A phenylalanine just after the cysteine of the phosphatase signature motif marks this loop-rich binding site. The target is a tyrosine-specific protein phosphatase domain-containing protein from the TACK group of archaea, and the binder is a nanobody.

Target: MHQVSVKMKKPRNFSFIDEFVAGSALINSKEEVEWLSANGVRTVISLVEPSREVKEIMEELGIENMLFPVEDFEAPPLEVLASIIEIIRERERRGEKVLVHCFAGCGRTGTVLACYLISKGMRPDDALSYLNSKRPCSLESQAQYNALWYYYSYISMSRSGHSSQRDDKEYPH

Starting nanobody: EVQLVESGGGLVQAGESLRLSCAASGSIANAFYVGWYRQPPGKQREGVAAIYSDGETTYAESVKGRFAISKANAKNTVYLQMNSLRPEDTAVYYCKVSRNGLNYWGQGTQVTVSS

Predicted starting complex, target first:
Amino acid sequence: MHQVSVKMKKPRNFSFIDEFVAGSALINSKEEVEWLSANGVRTVISLVEPSREVKEIMEELGIENMLFPVEDFEAPPLEVLASIIEIIRERERRGEKVLVHCFAGCGRTGTVLACYLISKGMRPDDALSYLNSKRPCSLESQAQYNALWYYYSYISMSRSGHSSQRDDKEYPH
Amino acid sequence: EVQLVESGGGLVQAGESLRLSCAASGSIANAFYVGWYRQPPGKQREGVAAIYSDGETTYAESVKGRFAISKANAKNTVYLQMNSLRPEDTAVYYCKVSRNGLNYWGQGTQVTVSS
């Protein structure tokens, strides 16, 4: 005897990296959007455009979808990346959960998530190590890795020039 | 290290079908994900279909309902069944395996769909 059940469906490669921010692969179905809504996600940052059907369901369920298209194996330009991170941090300060996704949920998504961690005080290699402890895949290219350092330098210059107290002979930066 | 070899590409007419194969030199049973990507003429490479370790799939919207990804772990082979082909499906198709934090790519197979 078969029971017919309507089931919400977790997006592929979905995980929260902290209380508010998550990554996943492309959202492909109504059931996945319903799962996101039921789990408190209010903003979806898309690095690859979802279908019209998926976007319409997000609108119906009160999920804000923001599109920042990024070519596979690349990173958003620094200005776009900084804007994305500010959006994420603003939603987090309101206690709202945010999803970042691309096609597979690895390289492009990982780049944004790592930069989010950098914005919260981590150095690039620590952010990447933490991210890899929470997700089964992340950065896929040198350009994506370089973007972490570009973003880190950007916020470091905005906040201050630095202490030069080091044990080494060289003076970094 | 995993080596990947795609096959099954060719020239077909719109509306026809092709089945691509990707033979792996090592086990794909424990790969986090296996996927097909394509590079249309003059464009960047884009994701087409992926199958994850739990058997769940993701498709690009442009191919959903027409393409089906599958894998045969005993043969270390990934397939892409492409039905109802259109001229805009013309591209070099690449197989990708993500395993243990590493990405492996095939050399690609050409698919050309004429009107």

All structures and outcomes are computed, with each change judged from a predicted interface rather than an experiment. Numbering runs sequentially along each chain, not by an antibody scheme. Changes are always in the binder, and each variant is built on and compared with the incumbent, the best design so far.

## Variant 1: A50G

Q: Ala50 in CDR2 just grazes that phenylalanine, the target's Phe103. What does A50G do?

A: Computed binding goes down, and no reliable pose emerges. So faint a contact explains little, though glycine may loosen the strand.

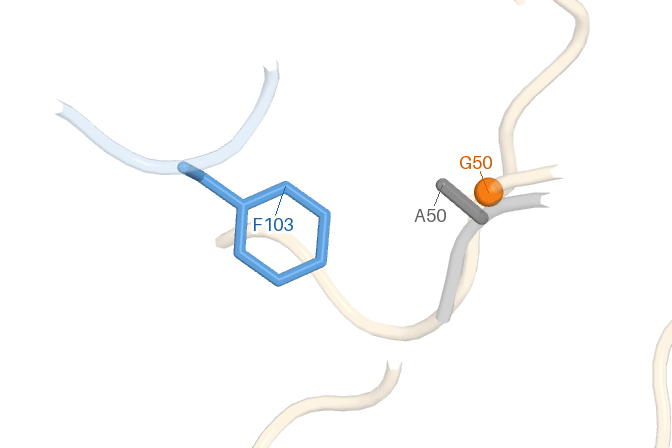
A50G beside Phe103, with the old side chain gray, the new one orange and target residues blue. These views use one predicted model apiece and draw its polar contacts as dashes; the text follows the consensus of the predictions, so the two can differ.

## Variant 2: T58Y

Q: Thr58 in CDR2 rests against the target's Leu26 and Phe103. How does T58Y fare?

A: The modelled interaction gets much weaker. The binder has no dependable placement, probably because the ring is too large for this spot.

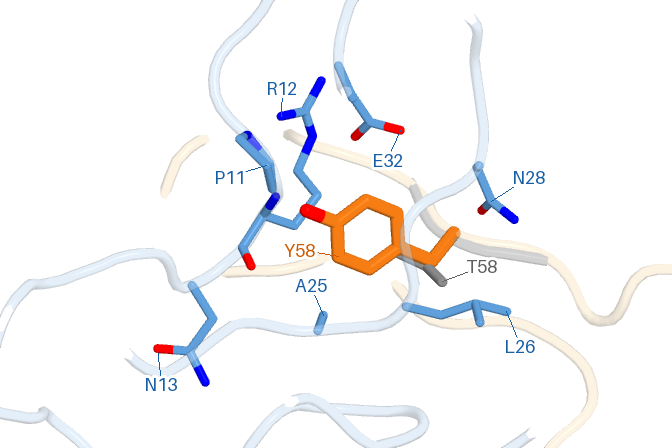
T58Y overlaid on the earlier pose, near the target's Arg12, Ala25, Leu26 and Asn28.

## Variant 3: T58S/S98G

Q: T58S trims the same threonine, while S98G removes a CDR3 side chain that brushes the target's Cys137. What follows?

A: The pair is predicted to diminish binding sharply, leaving the pose uncertain. Lost methyl packing or a floppier CDR3 could be responsible.

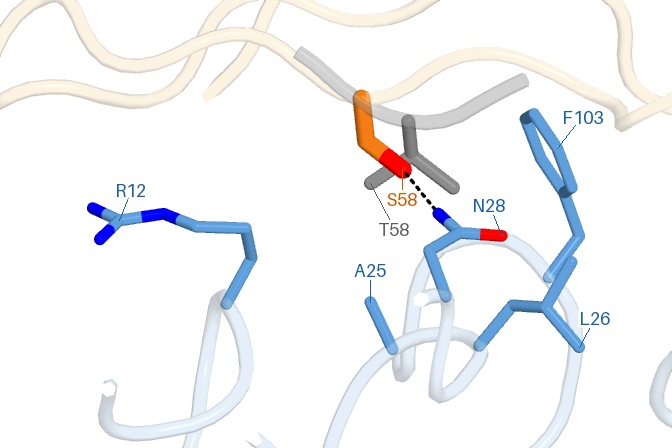
T58S with the target's Arg12, Leu26 and Phe103.

## Variant 4: F32I/E56K

Q: Phe32 in CDR1 lies against the target's Asn13, Pro136 and Cys137, and Glu56 in CDR2 forms salt bridges to its Lys9 and Arg12. What about F32I/E56K?

A: This variant is far less likely to bind, by the model, and finds no clear pose. Lysine facing two positive residues is a plausible cause, but isoleucine may contribute.

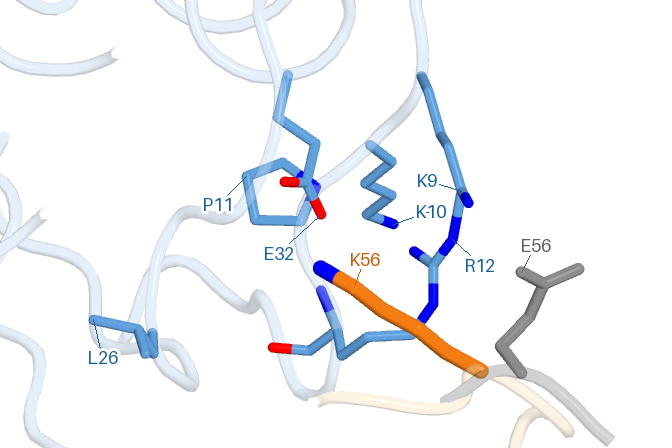
E56K overlaid on the earlier pose, near the target's Lys9 and Arg12.

## Variant 5: Y33N/T58V

Q: Tyr33 in CDR1 touches the target's Ala104, and Thr58 its Leu26 and Phe103. What comes of Y33N/T58V?

A: Computed binding holds about level, so the incumbent stays. Asn33 barely reaches the target's Cys106, Val58 meets its Arg12 and Phe103, and binder Tyr52 picks up its Asn13. Valine shares threonine's branched shape, which may matter more here than the hydroxyl.

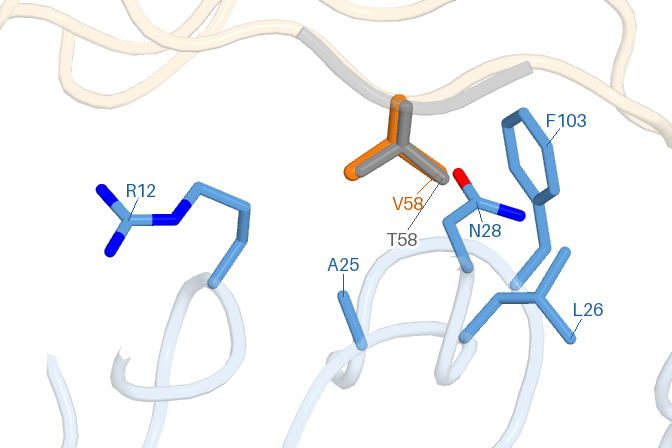
T58V with the target's Arg12, Leu26 and Phe103.

## Variant 6: E56W/N103K

Q: Glu56 pairs with the target's Lys9 and Arg12, while the binder's Asn103 in CDR3 leans on the target's Glu140. How does E56W/N103K compare?

A: It is expected to be a weaker binder, with no trustworthy pose. Losing the salt bridges may outweigh anything lysine offers near Glu140.

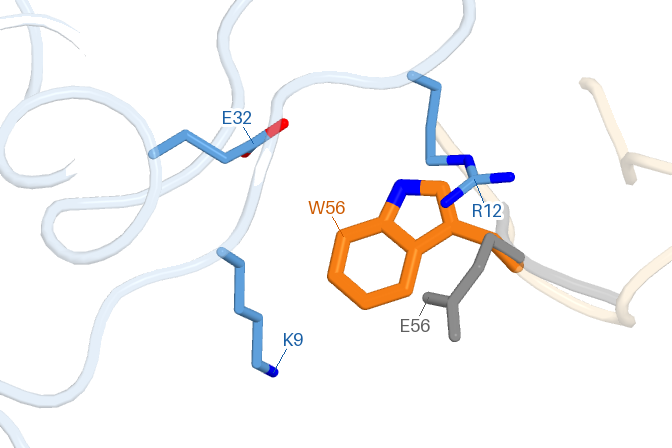
E56W near the target's Lys9, Arg12 and Glu32.

## Variant 7: K96W

Q: Lys96 in CDR3 makes a salt bridge with the target's Glu140. What happens with K96W?

A: The modelled interaction gets much stronger, and this variant becomes the incumbent. Trp96 packs against the target's Phe73 and Glu140, while binder Tyr33 gains a hydrogen bond to Glu140. The broad ring probably covers this patch better than lysine, and the acid still has a polar partner.

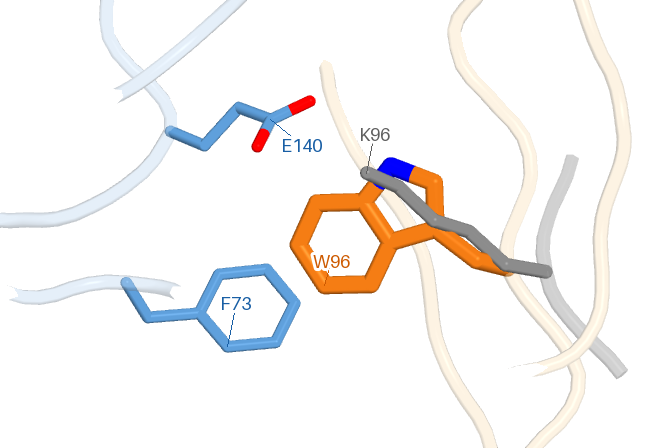
K96W with the target's Phe73 and Glu140.

## Variant 8: F32N/Y33L/Y52N

Q: Phe32 covers the target's Asn13, Cys106, Pro136 and Cys137. Tyr33 touches Ala104 and Cys106 and bonds to Glu140, while Tyr52 in CDR2 meets Arg12 and bonds to the Ala104 backbone. What does F32N/Y33L/Y52N do?

A: Computed binding falls steeply, and no pose is convincing. Removing three rings and both tyrosine hydroxyls together probably strips away too much contact.

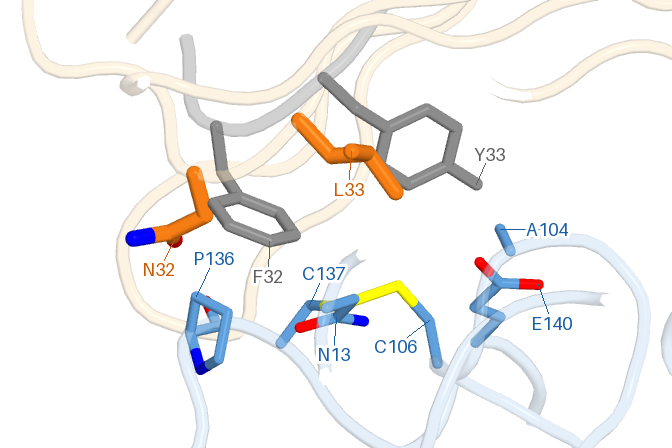
F32N and Y33L near the target's Ala104, Pro136, Cys137 and Glu140.

## Variant 9: F32L/Y52R/N103M

Q: F32L/Y52R/N103M alters the binder's contacts with the target's Pro136 patch, Arg12 and Ala104, and Glu140, respectively. What is the result?

A: By the model, binding becomes far less likely, and the placement is unresolved. Arg52 could repel the target's Arg12, although no change is tested alone.

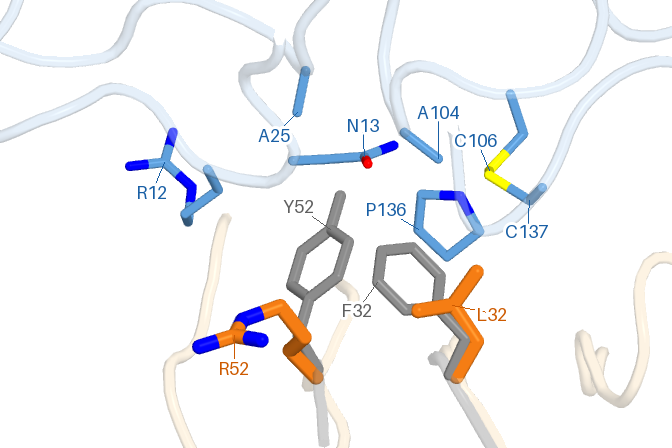
Y52R and F32L overlaid on the earlier pose, near the target's Arg12, Ala104 and Pro136.

## Variant 10: S98N/R99L/G101L

Q: In CDR3, Ser98 grazes the target's Cys137, while Arg99 and Gly101 make no lasting contact. How does S98N/R99L/G101L fare?

A: The trio is predicted to boost binding and joins Trp96 in the new incumbent. Leu101 reaches the target's helical Asn132, Asn98 brushes Pro136 and Cys137, and Leu99 finds no steady partner. Leu101's added packing may help, but the credit belongs to the set.

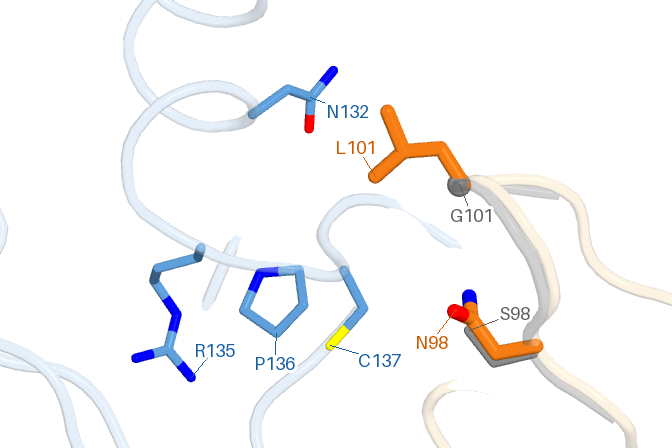
G101L and S98N with the target's Asn132, Pro136 and Cys137.

## Variant 11: Y33P/Y52N

Q: Tyr33 and Tyr52 both lie against the target's Ala104, bonding to Glu140 and the Ala104 backbone respectively. What about Y33P/Y52N?

A: A much weaker binder is expected, with no settled pose. Both hydrogen bonds are probably lost, and proline may distort CDR1.

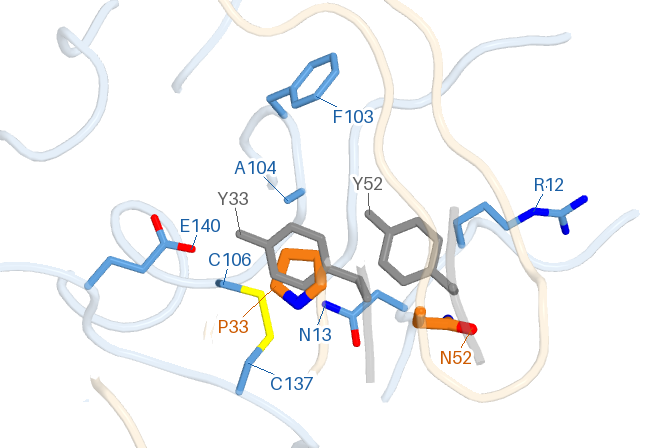
Y33P and Y52N near the target's Arg12, Ala104 and Glu140.

## Variant 12: T58D/W96R/N103I

Q: Thr58 now bonds to the target's Arg12 as well as touching Leu26 and Phe103. Trp96 covers Phe73 and Glu140, which Asn103 also meets. What follows from T58D/W96R/N103I?

A: Computed binding drops heavily, and the pose is unreliable. Reverting to a long positive side chain at 96 likely forfeits tryptophan's packing, and Asp58 may suit its greasy neighbours poorly.

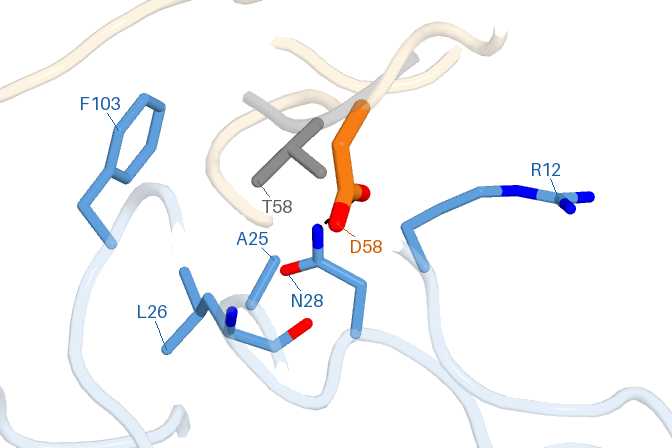
T58D with the target's Arg12, Leu26 and Phe103.

## Variant 13: F32N/N98S

Q: Phe32 packs against the target's Asn13, Pro136 and Cys137, and Asn98 skims the latter two. How does F32N/N98S compare?

A: The modelled interaction gets weaker. Asn32 touches Pro136 and hydrogen-bonds to its backbone, while Ser98 only brushes Cys137. Two smaller side chains may leave this patch underfilled.

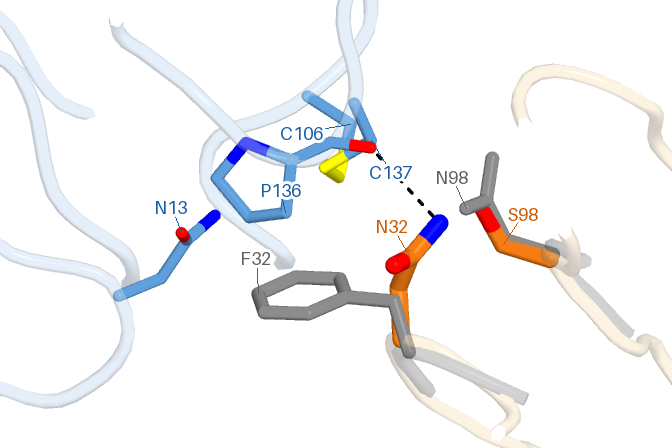
F32N and N98S near the target's Asn13, Pro136 and Cys137.

## Variant 14: F32Q/Y59T

Q: Phe32 holds the same patch, and Tyr59 in CDR2 lightly meets the target's Leu26, Asn28 and Phe103. What does F32Q/Y59T do?

A: It is predicted to diminish binding greatly. Gln32 keeps only Pro136. Thr59 bonds to Asn28 through its backbone and binder Trp105 gains Phe73, but binder Tyr37, Thr58 and Leu101 lose their links to Phe103, Arg12 and Asn132, respectively. Such scattered losses suggest the whole binder shifts.

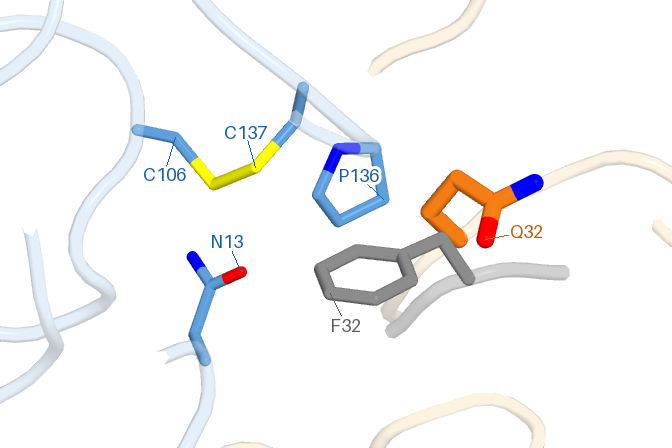
F32Q near the target's Asn13, Pro136 and Cys137.

## Variant 15: A50E/N103F

Q: Ala50 sits just within reach of the target's Phe103, and the binder's Asn103 rests on Glu140. What comes of A50E/N103F?

A: This pair is far less likely to bind, by the model, which cannot place it firmly. A buried charge at 50 or crowding at 103 could explain that.

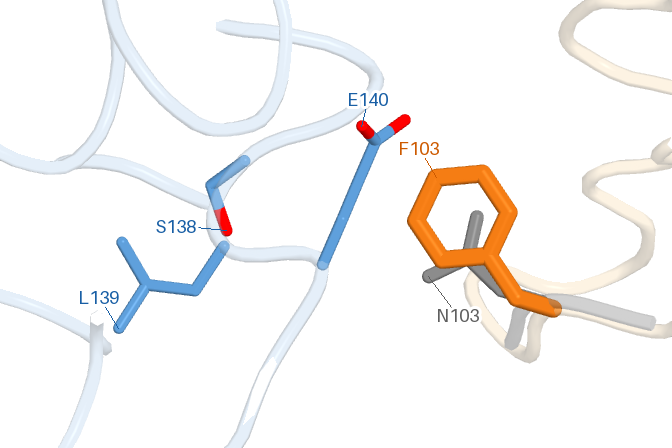
N103F overlaid on the earlier pose, near the target's Ser138, Leu139 and Glu140.

## Variant 16: F32D

Q: F32D replaces the ring lying against the target's Asn13, Pro136 and Cys137. What happens?

A: Computed binding goes down sharply, with no credible pose. Aspartate is about asparagine's size but is charged and cannot donate a hydrogen bond to the Pro136 carbonyl, so it probably loses packing without compensation.

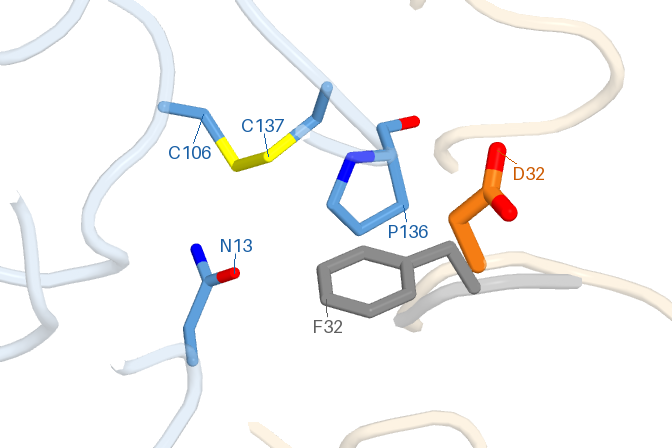
F32D near the target's Asn13, Pro136 and Cys137.

## Variant 17: F32N/N103G

Q: Phe32 contacts the target's Asn13, Pro136 and Cys137, and the binder's Asn103 contacts Glu140. How does F32N/N103G fare?

A: It is expected to be a stronger binder and becomes the incumbent. Asn32 bonds to the Pro136 backbone and packs on Pro136 and Cys137, while Gly103 makes no steady contact. The target's Glu140 gains hydrogen bonds from Trp96 and Asn98 and packing from Tyr33. Binder Tyr37, Tyr52 and Glu56 give up Phe103, Arg12 and Lys9, respectively. Glycine may let CDR3 settle around Glu140. Since F32N also appears in two variants with weaker predicted binding, its value seems to depend on its neighbours.

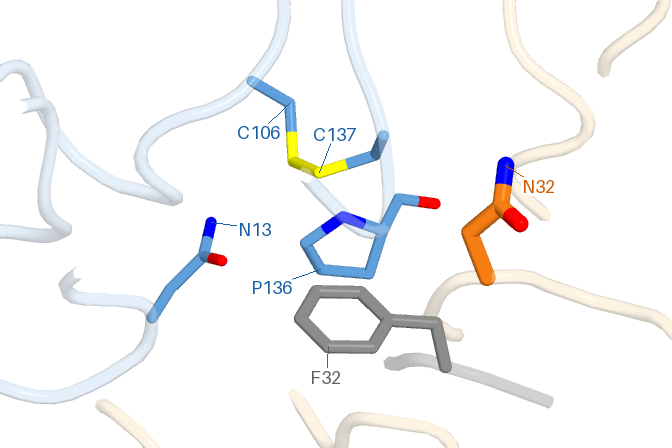
F32N near the target's Asn13, Pro136 and Cys137.

## What the target wants

The best design is variant 17, carrying F32N/K96W/S98N/R99L/G101L/N103G. Its modelled interface is confident, and its predicted binding is far stronger than the starting nanobody's.

Final nanobody: EVQLVESGGGLVQAGESLRLSCAASGSIANANYVGWYRQPPGKQREGVAAIYSDGETTYAESVKGRFAISKANAKNTVYLQMNSLRPEDTAVYYCWVNLNLLGYWGQGTQVTVSS

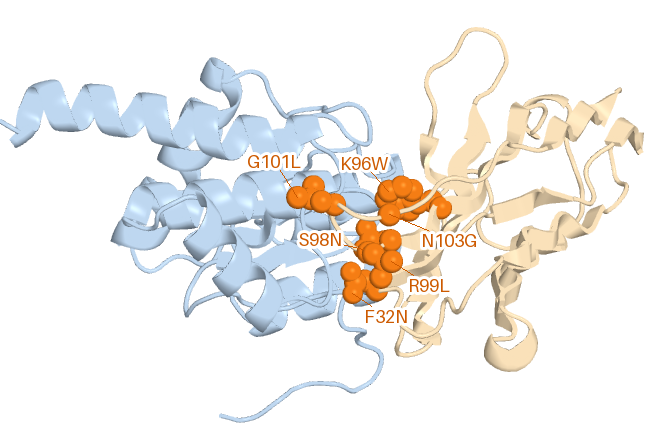
The final complex, with the target pale blue, the binder pale orange and side chains that differ from the start as orange spheres.

The predictions favor surrounding the target's Glu140 with neutral hydrogen-bond donors: binder Tyr33, Trp96 and Asn98. Tryptophan at 96 is the only gain traced to a single change, and it joins framework Tyr37 and Trp105 against the target's Phe73.

Along the neighbouring target stretch, they favor Asn32 at the Pro136 backbone, in combination with Asn98 and Gly103. Binder Asn100 bonds to the Ser138 backbone, and Leu101 pairs backbones with Leu139 while packing against Ser141 and Tyr145. In CDR2, they favor keeping Ala50, Tyr52 against the target's Ala104, and a small branched residue at 58.

The clearest things to avoid are glycine at 50, tyrosine at 58 and aspartate at 32, each of which lowers predicted binding alone. Positive charges facing the target's Arg12, and removing Tyr52, also look unfavorable, though that evidence comes only from combined changes.